Designing a helical minibinder against a bacterial colicin

A methionine sits in the middle of this site on colicin, its greasy side chain projecting from a helix otherwise rich in glutamate and aspartate. At one end, that helix gives way to a loop carrying threonines and an arginine. The binder is a 75-residue miniprotein that lays its first two helices over this surface.

Target sequence: MIENKKKLPDWLRLCASLALLGEIYPNIRMVALKLVNKTLILRYYLDREPTEYDFDSIEVVEMEISSLTTRDEILHSNVECLYSNLPIGKLDYLDGAIYARREYNN

Starting binder: QKTPSAIRKELRAKAKRAIQTLKEQNKYGKVLEVFRFYKTMFRLMREYERNGRRYSLDELEEEAKKIIERNFLNQ

Backbone model:
């Protein structure tokens, strides 16, 4: 039974991918999304502890996603910046990852 | 004189309110145009801060208008 497996809507995957154009920087390991009850979670996994720069950057992406969507699609959104040194295949990609950094030294 | 951090927070709040207001008014055709204006301002802030240049919201708005007009005319 796979009814509990959730998948990002195609419209959200597209909007988020467009919002990330020109916004990826080397410290981002993965960008993952979750959408529940019109509430979006946008999560960065970073290769260092988050700073003000990371929160400033992710909020611009959050705002672009908001500009591409309606209130019926997304009503609220939250951003998360998390440091992790886990292998990239072990990161919780939520409802789906839209960016994963190529990594060699796992 | 406001700090760069305070200006960034004010700009984000202003952009979010503008987008929300347009959506509430069902003016979705203008949302992307308004967002592009604010995104240009965010990118200017990043450039100015990298170069150690001071700025104000008014200066960001005026320069962003010039950039957007220039890009439109160069199409």
């Amino acid at each position: 039974m796979i009814e509990n497996k959730k998948k990002l809507p195609d419209w959200l995957r597209l909007c988020a991918s467009l919002a990330l154009l020109g916004e990826i920087y080397p410290n981002i390991r993965m960008v993952a999304l979750k959408l529940v009850n019109k509430t979006l979670i946008l999560r960065y996994y970073l290769d260092r502890e988050p700073t003000e720069y990371d929160f400033d950057s992710i909020e611009v992406v959050e705002m672009e996603i908001s500009s591409l969507t309606t209130r019926d699609e997304i009503l609220h959104s939250n951003v998360e910046c998390l440091y992790s040194n886990l292998p990239i295949g072990k990161l919780d990609y939520l409802d789906g990852a839209i960016y994963a950094r190529r990594e060699y030294n796992n | 004189q406001k700090t760069p951090s305070a200006i960034r927070k004010e700009l984000r709040a202003k952009a979010k309110r503008a987008i929300q207001t347009l959506k509430e008014q069902n003016k979705y055709g203008k949302v992307l145009e308004v967002f592009r204006f604010y995104k240009t301002m965010f990118r200017l802030m990043r450039e100015y801060e990298r170069n150690g240049r001071r700025y104000s919201l008014d200066e960001l708005e005026e320069e962003a208008k010039k950039i957007i007009e220039r890009n439109f005319l160069n199409q």

All the structures and binding outcomes here come from computation, and none has been measured.

In the starting model, the binder's first helix offers Arg8, Arg12 and Lys16 to the target's acidic residues, while its Lys23 reaches the loop. The second helix rests Tyr28, Val31, Leu32, Phe35 and Phe42 against the target, and the binder's Lys39, Arg43 and Arg46 pair with target Glu23. Each candidate is made from the running best and compared with it, beginning with this design.

The first candidate carries K16M, which is computed to be strongly unfavorable. Lys16, on the binder's first helix, forms salt bridges with target Glu59 and Glu62 and lies against target Met63. Methionine keeps the nonpolar contact but has no charge to offer the glutamates. The binder's Arg12 picks up Glu62, but lets go of target Asp56. The likely lesson is that a greasy chain of similar length cannot replace a positive charge here, and Lys16 stays.

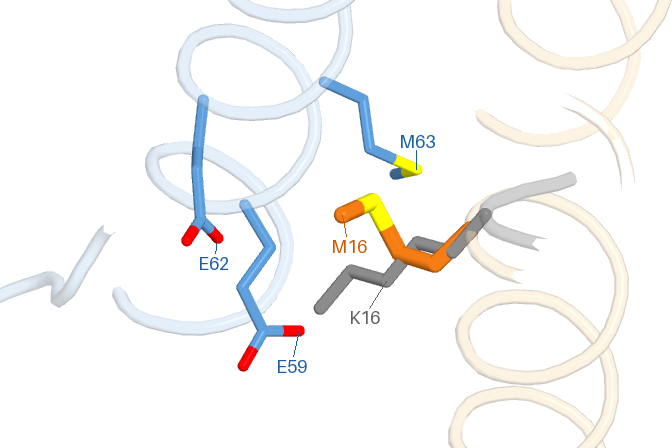
K16M beside target Glu59, Glu62 and Met63, with the old side chain in gray, the new one in orange and target residues in blue. These views use one predicted model apiece and draw its polar contacts as dashes; a bond that most other predictions lack is treated as absent in the text.

Next come R12N, K23N, Y28H and K39N together, and this candidate is expected to be a much weaker binder. It has no reliably placed complex, so only the old contacts can be read. Arg12 pairs with target Asp56 and Glu59, Lys39 pairs with target Glu23 and Glu64, and Lys23 and Tyr28 hold the target loop. Trading long positive side chains for short, neutral asparagines plausibly hurts on such an acidic surface, though no single mutation can be blamed.

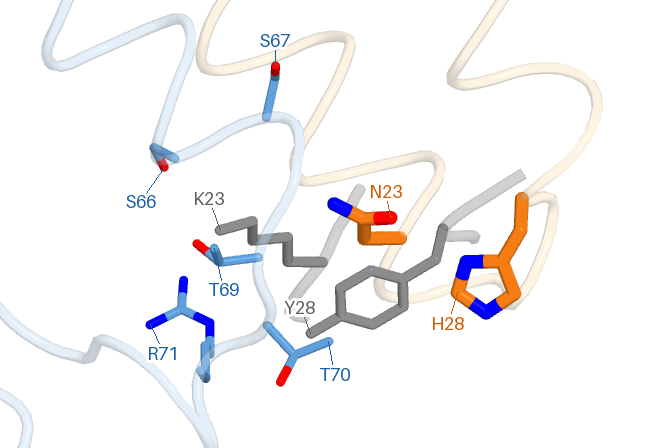
K23N and Y28H near target Ser66, Ser67, Thr69, Thr70 and Arg71.

The pair E24D and F42R is computed to be favorable. Binder position 24 only grazes target Arg71, whether it is glutamate or aspartate. On the second helix, Phe42 lies against target Val60 and Met63, whereas Arg42 keeps the Val60 contact and adds a salt bridge to target Asp56. The binder's Tyr38 now covers Met63, while Arg12 and Lys16 each give up a salt bridge. Position 42 may simply suit a polar residue better than a ring, but the two mutations are not separated. Both enter the running best.

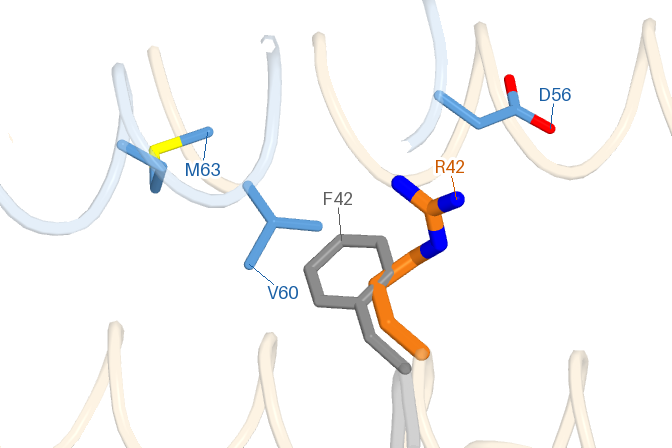
F42R with target Asp56, Val60 and Met63.

Adding A15G, K23R, V31A and Y38F gives a candidate expected to be a stronger binder. Lys23 already hydrogen bonds to target Ser66 and the backbone of Thr69. Arginine, whose broad tip can donate hydrogen bonds in several directions, keeps these and also reaches the Thr69 side chain and the backbone of target Ile74. Phe38, lacking the tyrosine hydroxyl, rests on target Val60 as well as Met63. The smaller Gly15 and Ala31 mostly withdraw from target Met63 and Ser67, respectively. Better capping of the helix end and better nonpolar coverage are reasonable explanations, but the credit belongs to the set, and all four are carried forward.

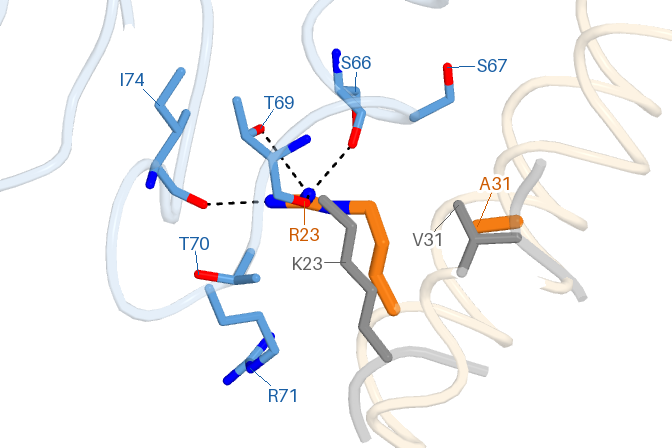
K23R and V31A alongside target Ser66, Ser67, Thr69, Thr70, Arg71 and Ile74.

With R8D and R12E, the change is computed to be strongly unfavorable, and the model cannot settle on a binding position. In the running best, Arg8 only brushes target Asp56, but Arg12 forms salt bridges with Asp56 and Glu59 and leans on Met63. Reversing both charges points carboxylates at carboxylates, so repulsion is the probable cause. Both arginines stay.

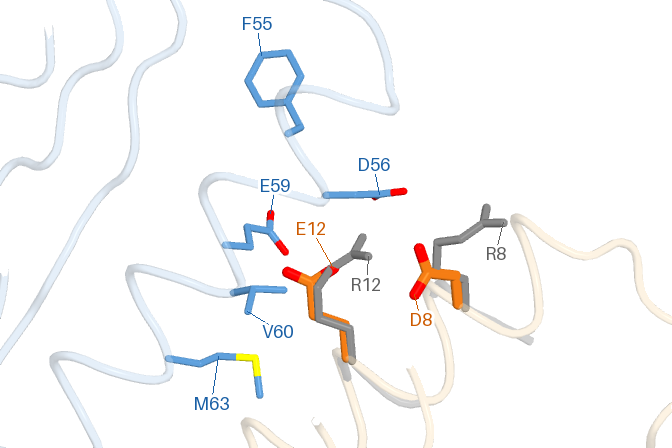
R12E and R8D laid onto the earlier design's pose, with target Asp56, Glu59 and Met63.

Q20E on its own is computed to be roughly neutral. Gln20, on the first helix, makes only slight contact with target Arg71, and glutamate gains a salt bridge and a backbone hydrogen bond there. Meanwhile the binder's Arg23 loses its hydrogen bond to the target Ser66 side chain, gains one to the Thr70 backbone, and comes close to the like charge of Arg71. The gains and costs may cancel. The mutation is not kept.

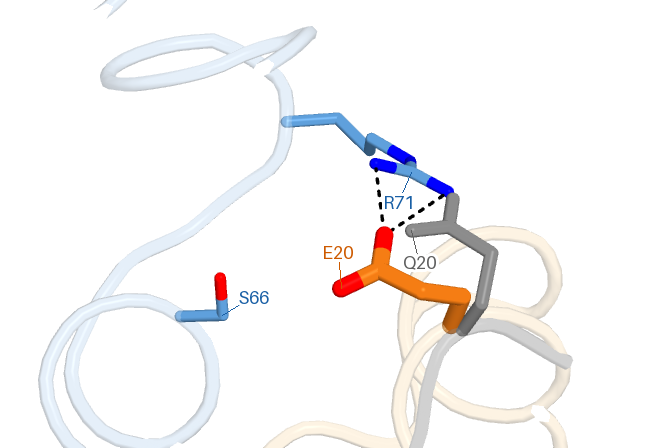
Q20E near target Ser66 and Arg71.

A candidate combining K16P, N26Y, Y28V and F35M is expected to be a far weaker binder, with no dependable pose. Proline removes the salt bridge from Lys16 to target Glu62 and is apt to distort the first helix. Valine is much shorter than Tyr28, which reaches target Thr70 and Arg71. Methionine replaces the flat ring of Phe35, which spans target Val60, Met63, Glu64 and Ser67. Asn26, in a binder loop, has no lasting contact to lose. Several of these could be damaging, and none is retained.

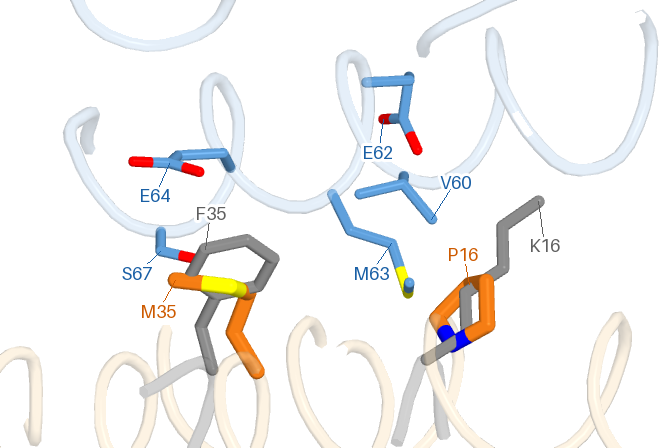
F35M and K16P with target Val60, Glu62, Met63, Glu64 and Ser67.

The set S5Y, R8H, I19Q and F35L is also computed to be very unfavorable and leaves the placement uncertain. Ser5 hydrogen bonds to target Glu52, Arg8 sits near target Asp56, and Ile19 lightly touches target Met63, Ser66 and Ser67. Phe35 has the broadest contact of the four, and leucine might cover that patch less well. That is only a guess with so much changed at once, and the running best stands.

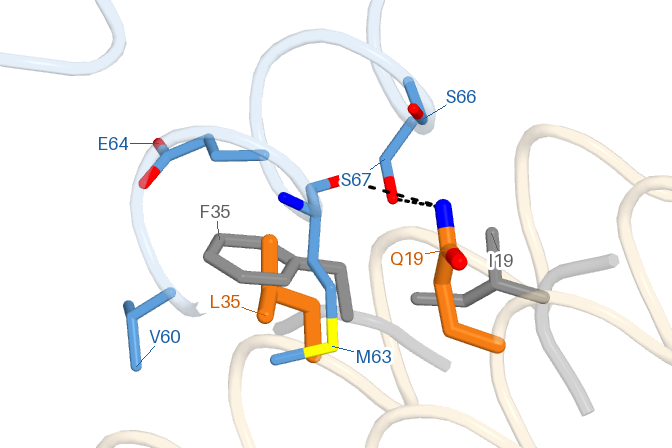
F35L and I19Q facing target Val60, Met63, Glu64, Ser66 and Ser67.

Y28N alone yields a candidate expected to be a weaker binder. Near the start of the binder's second helix, Tyr28 lays its ring on target Thr70 and hydrogen bonds to the backbone of Arg71. Asparagine finds a backbone hydrogen bond at target Thr69 instead, but loses the contact with Thr70. This suggests that the ring's reach and surface matter beyond just having a hydrogen bond, and tyrosine stays.

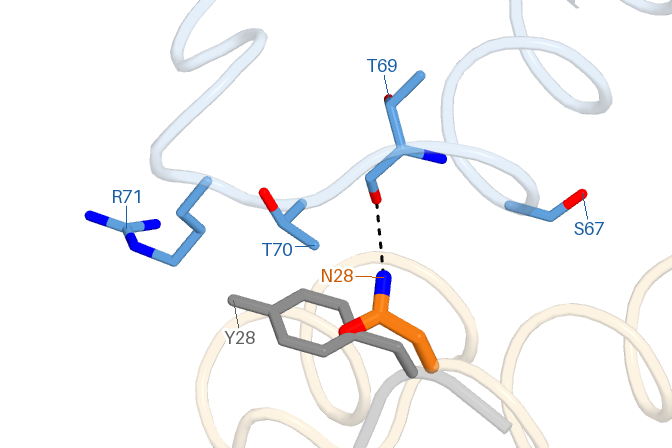
Y28N beside target Ser67, Thr69, Thr70 and Arg71.

For R70Q, the computed binding is essentially unchanged. This position is on the binder's third helix, and neither arginine nor glutamine makes a persistent contact with the target. A positive charge away from the interface apparently adds little, and the running best is left as it is.

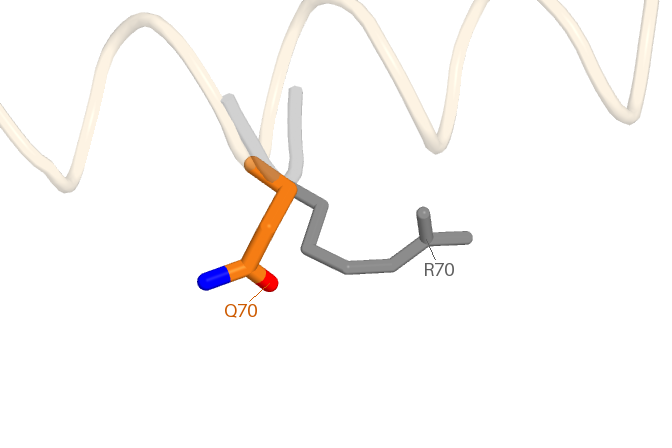
R70Q, with no target residue close enough to be drawn.

Taken together, A31S, L32I, F35Y and R42M are computed to be strongly unfavorable. Some of the new contacts on the second helix look attractive: Ser31 hydrogen bonds to the backbone of target Ser67, Tyr35 hydrogen bonds to target Glu64, and Ile32 keeps the contact with target Leu68. However, binder positions 35 and 38 both come off target Val60, and Tyr28 loses its bond to the target Arg71 backbone. Met42 stays on Val60 but lacks the salt bridge that Arg42 now makes with target Glu23, which the binder's Arg46 takes over. Polar groups may be disturbing a snug nonpolar fit, although the contacts identify no single cause. The set is dropped.

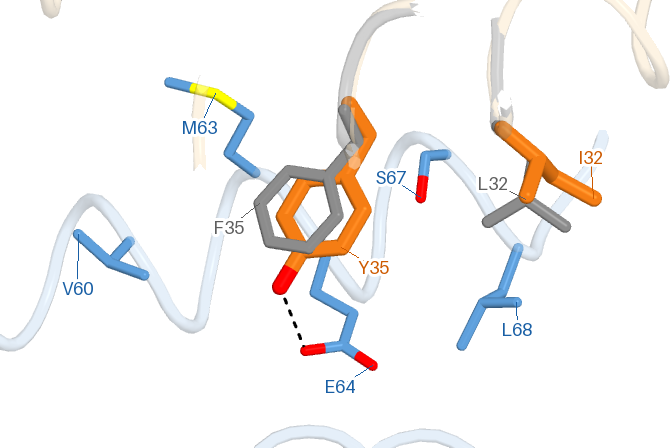
F35Y and L32I against target Val60, Met63, Glu64, Ser67 and Leu68.

R23W, F35I, F38M and K39Y make a candidate expected to be a much weaker binder, for which no trustworthy complex emerges. Tryptophan cannot reproduce the hydrogen bonds that Arg23 spreads over target Ser66, Thr69 and Ile74. Both phenylalanine rings over target Val60 and Met63 are gone, and tyrosine cannot form the salt bridges of Lys39 with target Glu23 and Glu64. Any of these losses could contribute, and the running best is unchanged.

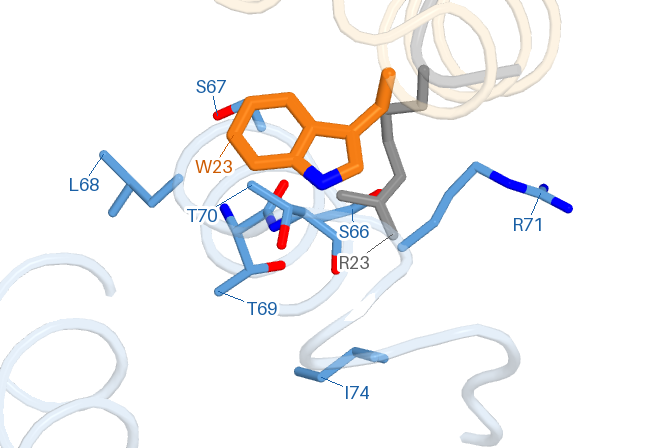
R23W laid onto the earlier design's pose, among target Ser66, Thr69, Thr70, Arg71 and Ile74.

Pairing Q20E with N71E is computed to make little difference. Glu20 again forms a salt bridge with target Arg71, and the binder's Arg23 again shifts toward that positive charge at the cost of its bond to the target Ser66 side chain. Binder position 71, on the third helix, has no stable contact as asparagine or glutamate. The same trade seems to be at work as with Q20E alone, and neither mutation is kept.

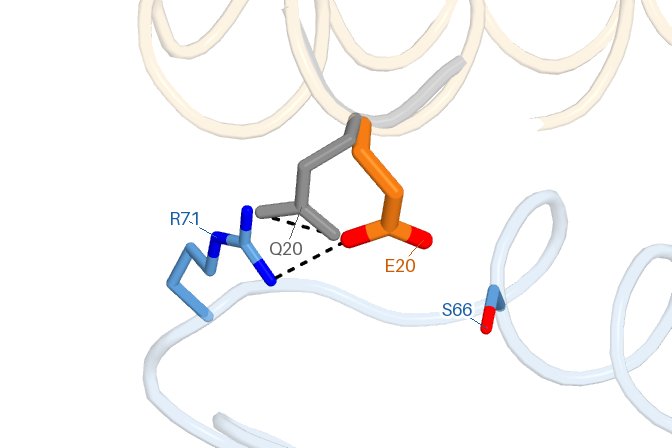
Q20E with target Ser66 and Arg71.

The combination of F35W and K39A is computed to be highly unfavorable, with no well-defined pose. Tryptophan is aromatic but may be too bulky for the place Phe35 occupies on the target helix. Alanine, one turn along, removes the salt bridges to target Glu23 and Glu64. Crowding, lost charge or both could be responsible, so Phe35 and Lys39 remain.

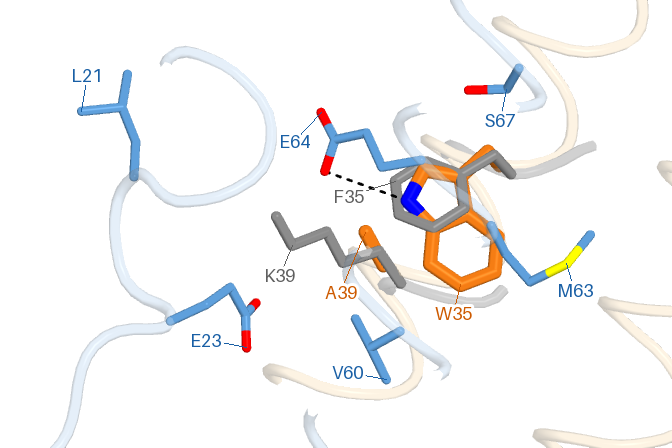
F35W and K39A near target Leu21, Glu23, Val60, Met63, Glu64 and Ser67.

The single mutation R42N is expected to give a stronger binder. Arg42 pairs with target Glu23 and rests on Val60, while asparagine hardly reaches Val60, so its own contacts do not explain the gain. Elsewhere on the binder, Arg46 takes up Glu23, Lys39 settles onto Val60, and Arg8 regains a salt bridge with target Glu52, though Arg12 lies less closely against the target helix. A small polar residue may leave its neighbors room to make these contacts. This candidate becomes the running best.

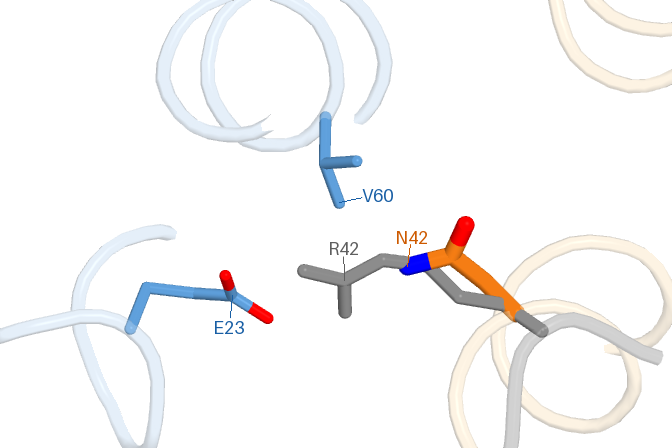
R42N with target Glu23 and Val60.

D24K with F38M is computed to be strongly unfavorable. In the running best, Asp24 forms a salt bridge with target Arg71, and lysine, which shares that residue's charge, makes no lasting contact. Phe38 covers target Val60 and Met63, whereas Met38 only skims Ser67. The binder's Leu32 also comes away from target Ser67 and Leu68, and Arg23 loses a hydrogen bond to target Ser66. The interface seems to loosen in both places, and the cost cannot be divided between the mutations. Neither is adopted.

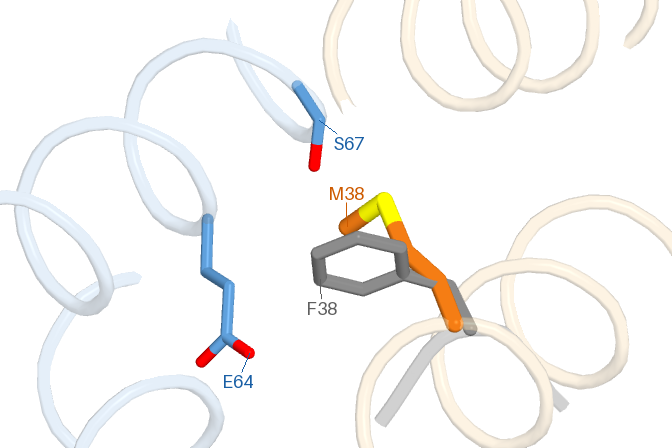
F38M, with the old binder laid onto the new pose, near target Glu64 and Ser67.

The best design overall is the R42N candidate, which differs from the start by A15G, K23R, E24D, V31A, Y38F and F42N. It is expected to be a much stronger binder than the starting design, and its interface is predicted with confidence.

Final binder: QKTPSAIRKELRAKGKRAIQTLRDQNKYGKALEVFRFFKTMNRLMREYERNGRRYSLDELEEEAKKIIERNFLNQ

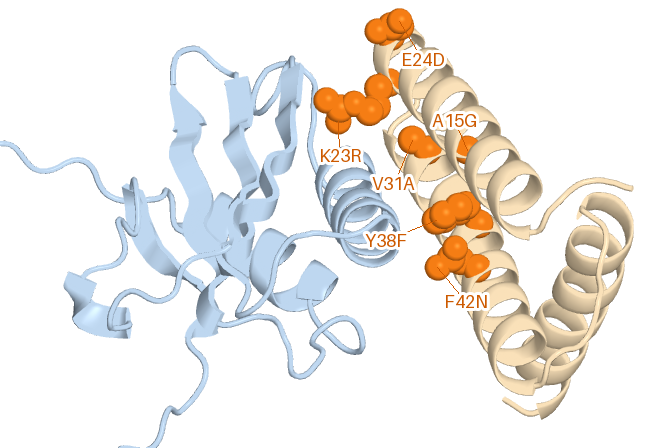
The whole final complex, with the target in pale blue, the binder in pale orange and the side chains that differ from the start as orange spheres.

The predictions favor a binder that covers the target's Val60 and Met63 with nonpolar side chains and surrounds them with positive charge. In the middle, that means Phe35 and Phe38, with Leu32 on target Ser67 and Leu68. Every replacement of either phenylalanine fares badly, although always alongside other mutations. On the acidic side, the favored binder residues are Arg8 and Arg12 facing target Glu52, Asp56 and Glu59, with Ser5 also bonding to Glu52. Lys39 pairs with target Glu23 and Glu64, and Arg46 joins it at Glu23. Lysine is preferred to methionine at binder position 16, though in the final model it only lies against Met63.

At the target loop, the predictions favor Arg23 for hydrogen bonds to the backbone, Tyr28 for its ring on Thr70, and Asp24 opposite Arg71. Binder position 42 does best with a small polar asparagine, while an acid at position 20 and the changes tried on the third helix bring no computed gain. They argue against putting acids opposite the acidic helix, stripping the lysines and arginines that face it, placing proline within a binding helix, or giving up the aromatic rings at binder positions 28, 35 and 38.